# Mutations in an antibody Fv against ribosomal protein uL23

The target, large ribosomal subunit protein uL23 from Dehalococcoides mccartyi: MNLYEVLRRPLISEKNSVHATQNKYAFEIAKGANKRMVKLAVEQAFNVTVEDVNMLHIPGKQKRMGRNLIQTAGLRKAIITLKEGDKITLFEGV

The starting Fv: VH: QVQLVQSGAEVKKPGSSVKVSCKASGGNFRTAAINWVRQAPGQGLEWMGGILVLFDMANYAQKFQGRVTITADKSTSTAYMELSSLRSEDTAVYYCARLVQVEKGSKEGKLVWGQGTTVTVSS VL: QSVLTQPPSASGTPGQRVTISCSGSSSKIGGADVNWYQQLPGTAPKLLIYDNNKRASGVPDRFSGSKSGTSASLAISGLQSEDEADYYCAANDIMEVSVVFGGGIKLTVL

Backbone model:
């Protein structure tokens, strides 16, 4: 798996904003990615030092498809703790 | 050294569209966040939107939602901003801008701006 | 919808201290880092202050930033004639992956 394929998108929510005040950042990650791959991908993409990676699975939601209820696919989430002083800047600096 | 070179000035009629290019050189375009900011004559800076190239993820200011499209071409290291349904109040200088680290390991960023593209909308 | 509010102008005399304010909603200012930009006439903006209070490389220490509650401030001590410029605050909104600019303030050095 290419390291540029490990991180799928940043996860932006009020809960994840609280994580940002604690120097923690959340990403959806590719299926099959492990902690080491996530650490390397974040460090290479954002030029930061990762101190910790917490991996999570977010279960899918039920939704109606015609007459049936289905469960949507879940997502894999990683919460990244950076070295003190390091930051991930997405649109910052404009 | 990171540089952003924008396409040349354009004169457009109301109701038409304009597409401004922003070619990046230097740095790693795949991990870039390219922002688009405009400045009408005598006015302040107005963020229009931006793109996270790595994720192909664009976000737009609400004022421009539905009229602006921001894209990136990784093969040419070029970002684009297209603004449709032009009006006279869209006359402005349009900038692309990217945050660039001063050096590896630095927490300090330096904003690199393109030279600006003047778009004039007149009948 | 978030707006950062700055006064339209400010003035000072050489050697004095000037404070330029920027205010907004608690969700934007209180939860986001604030940057300050200087724009000289006919040029693109230049970063002065990032992360609320950190000076960009090459910026004199007479420029300082602070943030408290819903307000951010840029202070310029020992005001000099070359400080005459437009100054913008900007906030990064991590939740929406966006940037919000203040309206800008024209600083005149008398």
């Amino acid at each position: 798996m290419n390291l540029y394929e490990v991180l799928r998108r940043p996860l932006i929510s009020e809960k994840n904003s609280v994580h940002a005040t604690q120097n923690k950042y959340a990403f959806e990650i590719a299926k099959g990615a492990n902690k080491r791959m996530v650490k390397l991908a974040v460090e290479q993409a954002f030029n930061v030092t990762v101190e910790d990676v917490n991996m999570l699975h977010i279960p899918g939601k039920q939704k109606r498809m015609g007459r049936n209820l289905i469960q949507t696919a879940g997502l894999r989430k990683a919460i990244i703790t950076l070295k003190e002083g390091d930051k991930i800047t997405l649109f910052e600096g404009v | 050294q990171v540089q952003l070179v924008q396409s040349g000035a354009e004169v457009k009629k109301p109701g038409s569209s304009v597409k401004v290019s922003c070619k990046a050189s230097g740095g790693n375009f795949r991990t870039a966040a390219i922002n688009w900011v405009r400045q009408a004559p005598g006015q302040g800076l107005e963020w229009m939107g931006g793109i996270l190239v790595l994720f192909d993820m664009a976000n737009y200011a609400q004022k421009f939602q539905g009229r602006v499209t921001i894209t990136a071409d990784k093969s040419t290291s070029t970002a684009y901003m297209e603004l449709s349904s032009l009006r006279s109040e869209d006359t402005a200088v349009y900038y692309c801008a990217r945050l660039v680290q001063v050096e590896k390991g630095s927490k300090e960023g330096k904003l690199v701006w393109g030279q600006g593209t003047t778009v004039t909308v007149s009948s | 919808q978030s707006v950062l509010t700055q006064p339209p102008s400010a003035s000072g005399t050489p050697g004095q201290r000037v404070t330029i304010s920027c205010s907004g909603s608690s969700s934007k200012i209180g939860g986001a880092d604030v940057n300050w930009y200087q724009q000289l006439p006919g040029t693109a903006p230049k970063l002065l202050i990032y992360d609320n209070n950190k000076r960009a490389s090459g910026v004199p220490d007479r420029f300082s930033g602070s943030k408290s509650g819903t307000s951010a401030s840029l202070a310029i001590s020992g005001l000099q004639s070359e400080d005459e410029a437009d100054y913008y605050c900007a906030a990064n909104d991590i939740m929406e992956v966006s940037v919000v600019f203040g309206g800008g303030i024209k600083l005149t050095v008398l």

Residues are numbered sequentially along each chain, not by an antibody scheme. Binder residues are marked VH or VL.

The site combined a patch of target helices and strands, including Y4, L7 to P10, F27, A45 and F46, with the loop residue N47 and the C-terminal tail, D86 to V94. In the starting design, VH F55 lay against the patch, while VH L52 and VL V97 met the tail's hydrophobic L90 and F91. VH K107 formed a salt bridge with target D86, and VL D33 and VL D51 paired with target K87.

All structures and effects here came from comparing computed models, and none was measured. Each variant was built on the best design so far, the incumbent, and judged against it.

Variant 1. VH L99F, in CDR-H3, made predicted binding stronger. The leucine had rested against target E92 and G93, whereas the phenylalanine touched only E92, and the hydrogen bond from VH Q101 to target N47 disappeared. A larger, flatter side chain may have filled the space beside the tail better, but the contacts alone did not explain the gain. This variant became the incumbent.

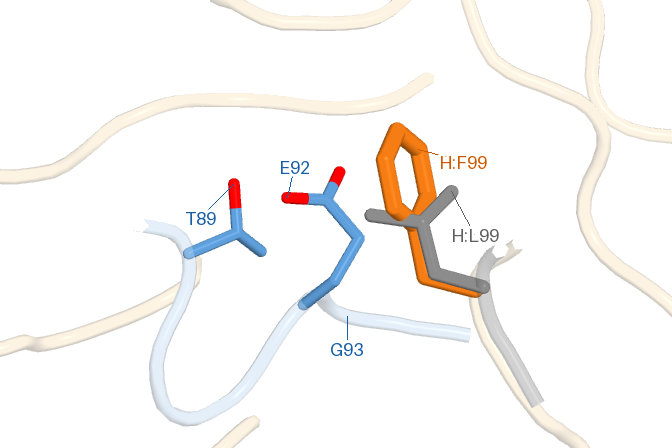
VH L99F, with the old side chain in gray, the new one in orange, and target T89, E92 and G93 in blue. These views use one predicted model apiece and draw its polar contacts as dashes; a bond that most other predictions lack is treated as absent in the text.

Variant 2. With VH M57N in CDR-H2 and VH F99L in CDR-H3, predicted affinity fell sharply. VH M57 had contacted target P10 and VH F99 had contacted target E92, but the mutant could not be placed reliably on the target. Restoring the leucine left M57N as the only difference from the starting design, which did have a defined interface. That points to the methionine, whose nonpolar chain probably suited a proline ring better than a short, polar amide did. Neither mutation was kept.

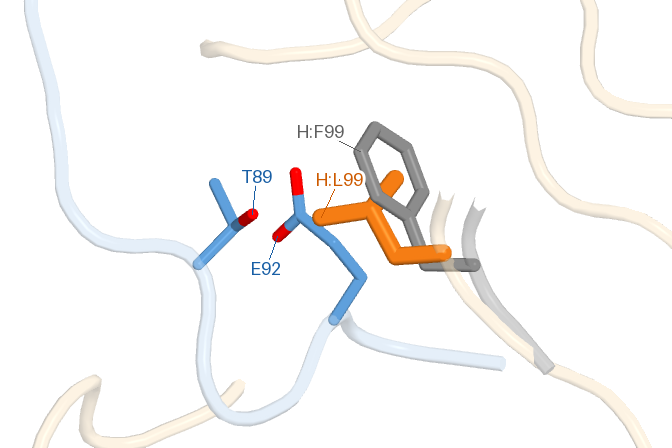
VH F99L beside target T89 and E92.

Variant 3. VH L111Y, in CDR-H3, left predicted binding about the same. Like the leucine, the tyrosine lay against target V94. It also reached target G93 and hydrogen-bonded to the backbone of target E92, while VL N35 gained packing against the terminal valine. The cost of accommodating a bulkier, more polar group may have offset these additions, a reminder that extra contacts need not improve a design. The leucine stayed.

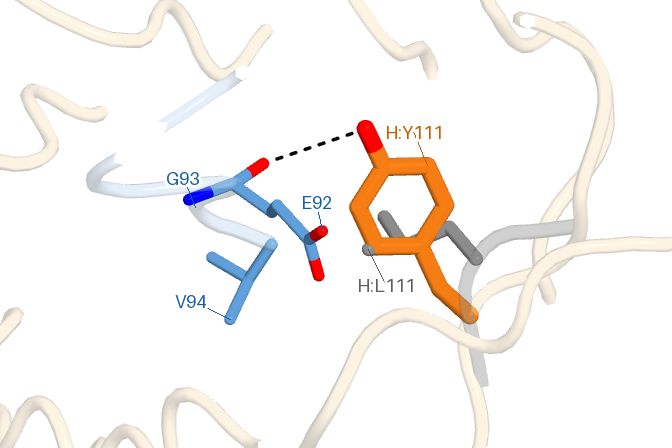
VH L111Y with target E92, G93 and V94.

Variant 4. The CDR-H2 mutation VH F55Y was expected to hurt binding badly. The phenylalanine had nestled among target L7, R8, R9, P10, F27 and F46, and with tyrosine there was no trustworthy model of the complex. Tyrosine adds only a hydroxyl, but that group needs both room and a hydrogen-bond partner once it leaves water. This largely nonpolar pocket probably could not meet those needs, and the incumbent stood.

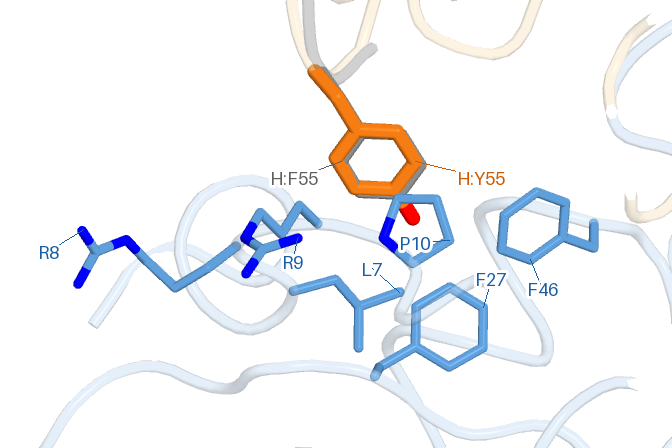
VH F55Y among target L7, R8, R9, P10, F27 and F46.

Variant 5. Predicted affinity rose when VL I94D and VL V97M were made together in CDR-L3. The isoleucine had only grazed target S17, whereas the aspartate hydrogen-bonded to the backbone of target L90 and F91. The methionine kept the valine's contact with target F91 but not with target I12. Elsewhere, VH N35 gained packing and a backbone hydrogen bond at target G93, and VL N35 settled against target V94. In exchange, VH N59 left target F91, VL D33 lost its salt bridge to target K87, and VL Y37 lost its bond to the target G93 backbone. A carboxylate suits the exposed backbone NH groups of a loop, which may explain the gain, although neither mutation was tested alone. Both were carried forward.

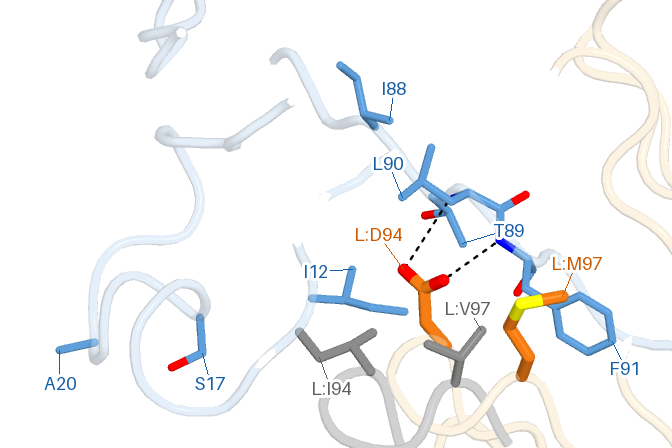
VL I94D and VL V97M with nearby target residues, including I12, S17, L90 and F91.

Variant 6. VL N35Q, in CDR-L1, gave much weaker predicted binding. The asparagine had packed against target V94 and hydrogen-bonded to its backbone, while the glutamine made only glancing contact with target G93 and V94. VH N35 also lost its hold on target F91 and G93. New contacts from VH F99, VL D51 and VL M97, to target G93, K87 and I12 respectively, did not compensate. Since the amide chemistry was unchanged, the extra methylene probably put the group out of position and disturbed the tail. The mutation was dropped.

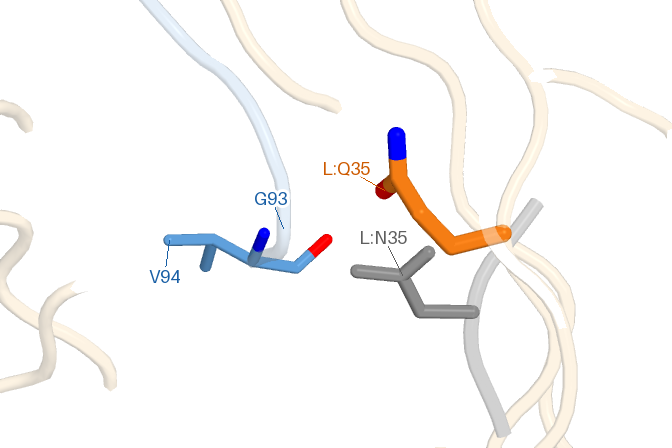
VL N35Q next to target G93 and V94.

Variant 7. After VL A90L, in CDR-L3, predicted affinity fell steeply. The alanine had sat just within reach of target V94, and the leucine variant had no dependable binding arrangement. A light contact can look like an invitation to add bulk, but there may have been room for little more than a methyl group beside the end of the tail. The alanine was retained.

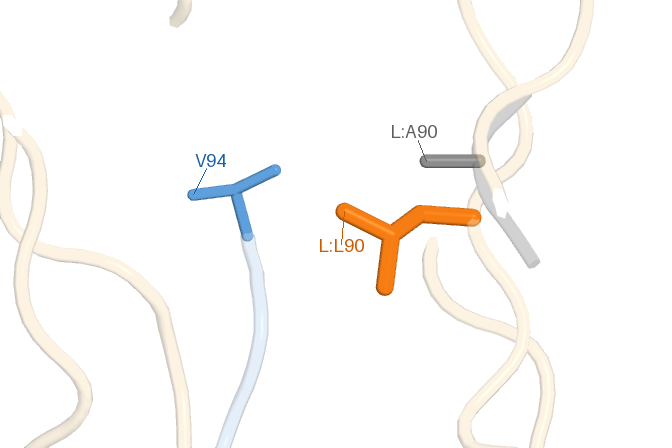
VL A90L near target V94, with the variant laid onto the earlier design's pose.

Variant 8. The CDR-H3 mutation VH G109K was expected to help binding. The glycine had made no consistent contact with the target, and the lysine formed a salt bridge with target E92. VH F99 now also reached target G93 and V94, and VH K107 bonded to the backbone of target N47, although VH K104 lost its contact with that residue. The likely benefit was a long, positive side chain meeting the tail's glutamate, perhaps aided by a closer fit of the surrounding loop. This variant took over as the incumbent.

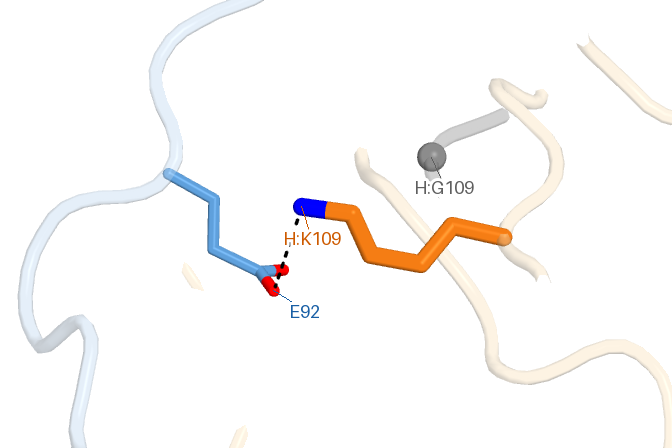
VH G109K and target E92.

Variant 9. Predicted binding was far weaker with VL S98L, in CDR-L3. The serine had only brushed target F91, and the mutant's position on the target was too uncertain for its contacts to be read. Leucine might seem a natural partner for an aromatic ring, but its bulk may have crowded the tail or reshaped the binder loop. The serine remained.

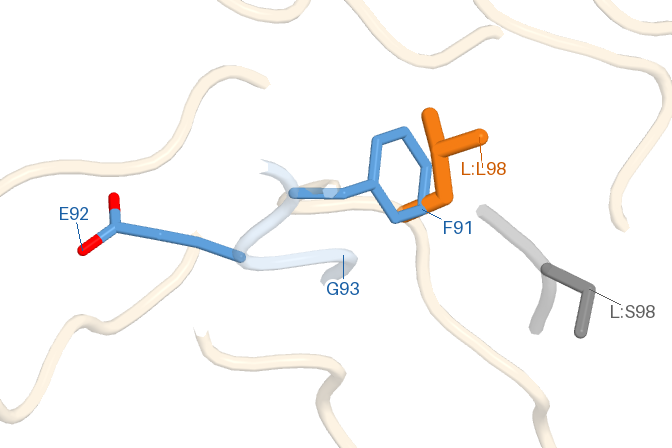
VL S98L near target F91, E92 and G93, with the variant superimposed on the earlier design's pose.

Variant 10. VH N28F, in CDR-H1, made little difference to predicted affinity. The asparagine's hydrogen bond to target Y4 gave way to packing between the phenylalanine and the same residue. Tyrosine offers both a hydroxyl and a ring, so either the interactions were of similar value or neither mattered much. The incumbent was unchanged.

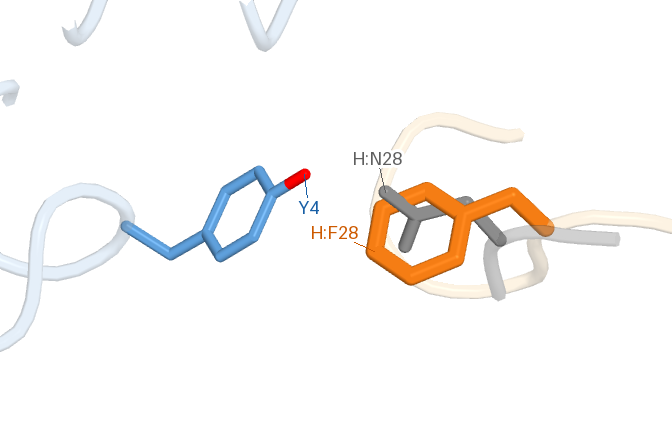
VH N28F alongside target Y4.

Variant 11. With VL D33L, in CDR-L1, predicted binding held roughly steady. Aspartate and leucine alike made only marginal contact with target K87. The starting salt bridge had already gone in variant 5, so removing the charge presumably had little left to disrupt. The mutation was not adopted.

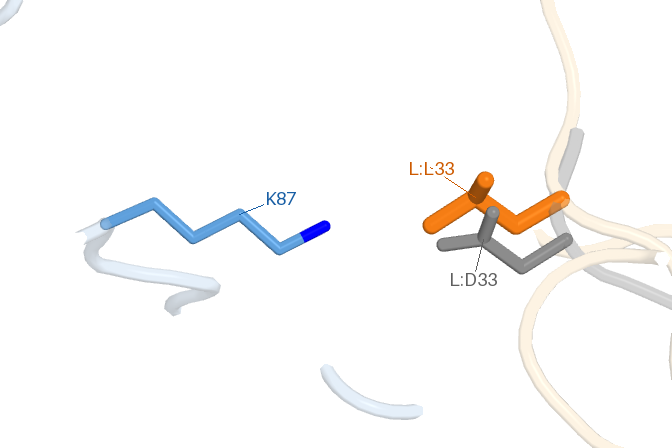
VL D33L and target K87.

Variant 12. VH N28G, in CDR-H1, was expected neither to help nor to hurt appreciably. Glycine gave up the hydrogen bond to target Y4 and put no stable contact in its place. Together with variant 10, this suggested that the position contributed little, perhaps because water could satisfy the tyrosine just as well. The incumbent kept its asparagine.

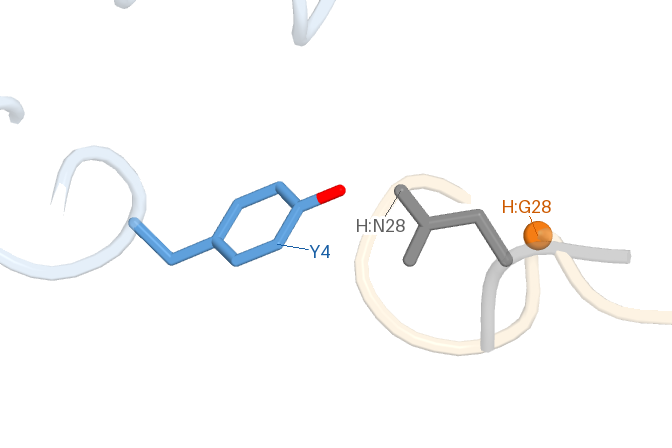
VH N28G beside target Y4.

Variant 13. Combining VH R30K in CDR-H1 with VH L54D in CDR-H2 caused a large fall in predicted affinity. Both original residues had leaned on target Y4, and neither replacement held a lasting contact. VH N28, VH T31 and VH F55 also lost their contacts with target Y4, A45 and L7, respectively. On the other chain, VL D94 gained packing against target F91, as did VL M95 against target A20 and Y25. Replacing leucine with a charge beside an aromatic ring plausibly loosened this edge of the interface, but the loss of arginine's flat guanidinium group could also have mattered. Both mutations were discarded.

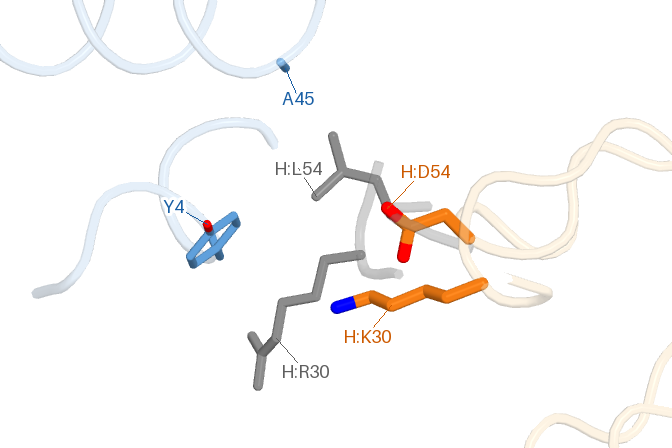
VH L54D and VH R30K with target Y4 and A45.

Variant 14. VH K107Y in CDR-H3, paired with VL V99W in CDR-L3, weakened predicted binding. The lysine's salt bridge to target D86 and its bond to the target N47 backbone vanished, and the tyrosine found no steady partner. The tryptophan exchanged the valine's packing against target G93 and V94 for contact with target E92 and a bond to the target F91 backbone. VL M97 reached target I12, but VH N35 and VH W47 parted from target F91, and VL N92 lost its bond to the target V94 backbone. Lost charge pairing, a crowded tail or both could have been responsible. Neither mutation went forward.

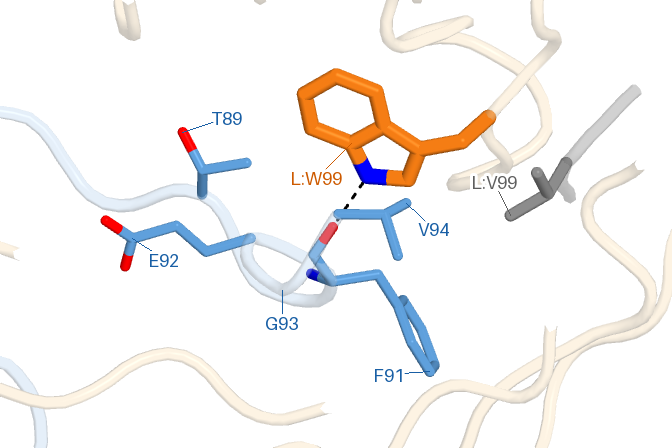
VL V99W with target T89, F91, E92, G93 and V94.

Variant 15. VH S106R in CDR-H3 and VL N92P in CDR-L3 were together expected to hurt binding severely. The serine had skimmed target N47 and the asparagine had hydrogen-bonded to the backbone of target V94, but neither new residue engaged the target consistently. The binder shifted, and VH N35 lost its contacts with target F91 and G93. Proline cannot donate a hydrogen bond and restricts loop shape, making it a plausible cause, though its effect was not separated from the arginine's. The incumbent stood.

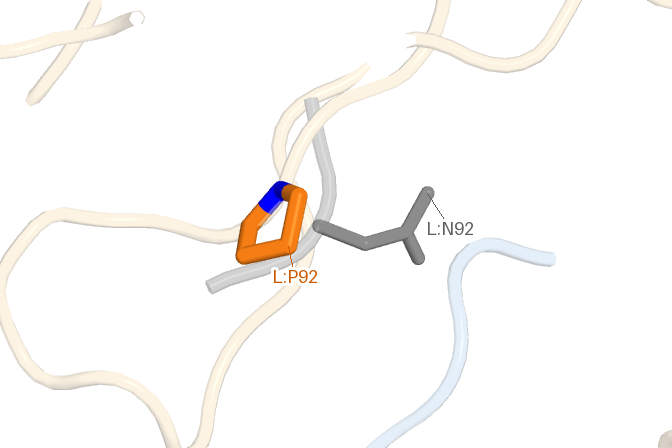
VL N92P, with the old binder laid onto the new pose and no target residue near enough to be drawn.

The best design overall was variant 8, which carried VH L99F, VH G109K, VL I94D and VL V97M. Its predicted binding was much stronger than that of the starting design, and its interface was modelled with moderate confidence.

Its sequence: VH: QVQLVQSGAEVKKPGSSVKVSCKASGGNFRTAAINWVRQAPGQGLEWMGGILVLFDMANYAQKFQGRVTITADKSTSTAYMELSSLRSEDTAVYYCARFVQVEKGSKEKKLVWGQGTTVTVSS VL: QSVLTQPPSASGTPGQRVTISCSGSSSKIGGADVNWYQQLPGTAPKLLIYDNNKRASGVPDRFSGSKSGTSASLAISGLQSEDEADYYCAANDDMEMSVVFGGGIKLTVL

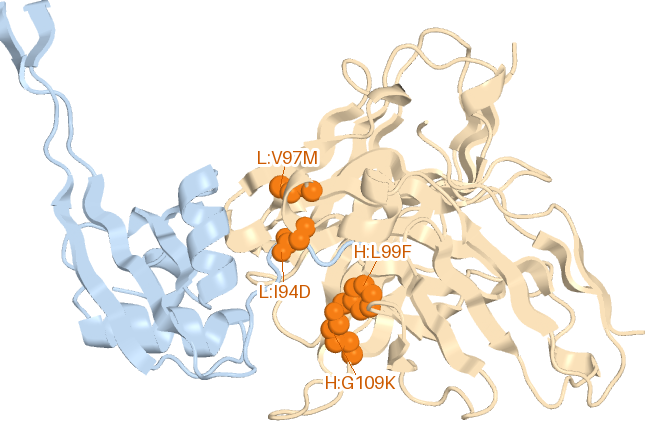
The whole final complex, with the target in pale blue, the binder in pale orange and the side chains that differ from the start as orange spheres.

The predictions favored a binder that held the target's tail between VH and VL. Short polar side chains at VH N35, VL N35, VL N92 and VL D94, joined by VL Y37, hydrogen-bonded to the tail's backbone. Around them, VH W47, VH L52 and VL M97 covered target F91, while VH F99, VH L111 and VL V99 helped enclose target V94. A lysine at VH 109 was favored opposite target E92, and VH K107 similarly paired with target D86, although it was never tested alone.

On the neighboring patch, the models favored nonpolar side chains: phenylalanine at VH 55, methionine at VH 57 against target P10 and, less certainly, leucine at VH 54 with VH R30 beside target Y4. VH 28, VH 111 and VL 33 tolerated the replacements tried, without gain. The predictions argued against adding polarity to the hydrophobic face of CDR-H2, and against larger side chains at VL 35, VL 90 and VL 98, where the fit around the tail appeared to leave little spare room.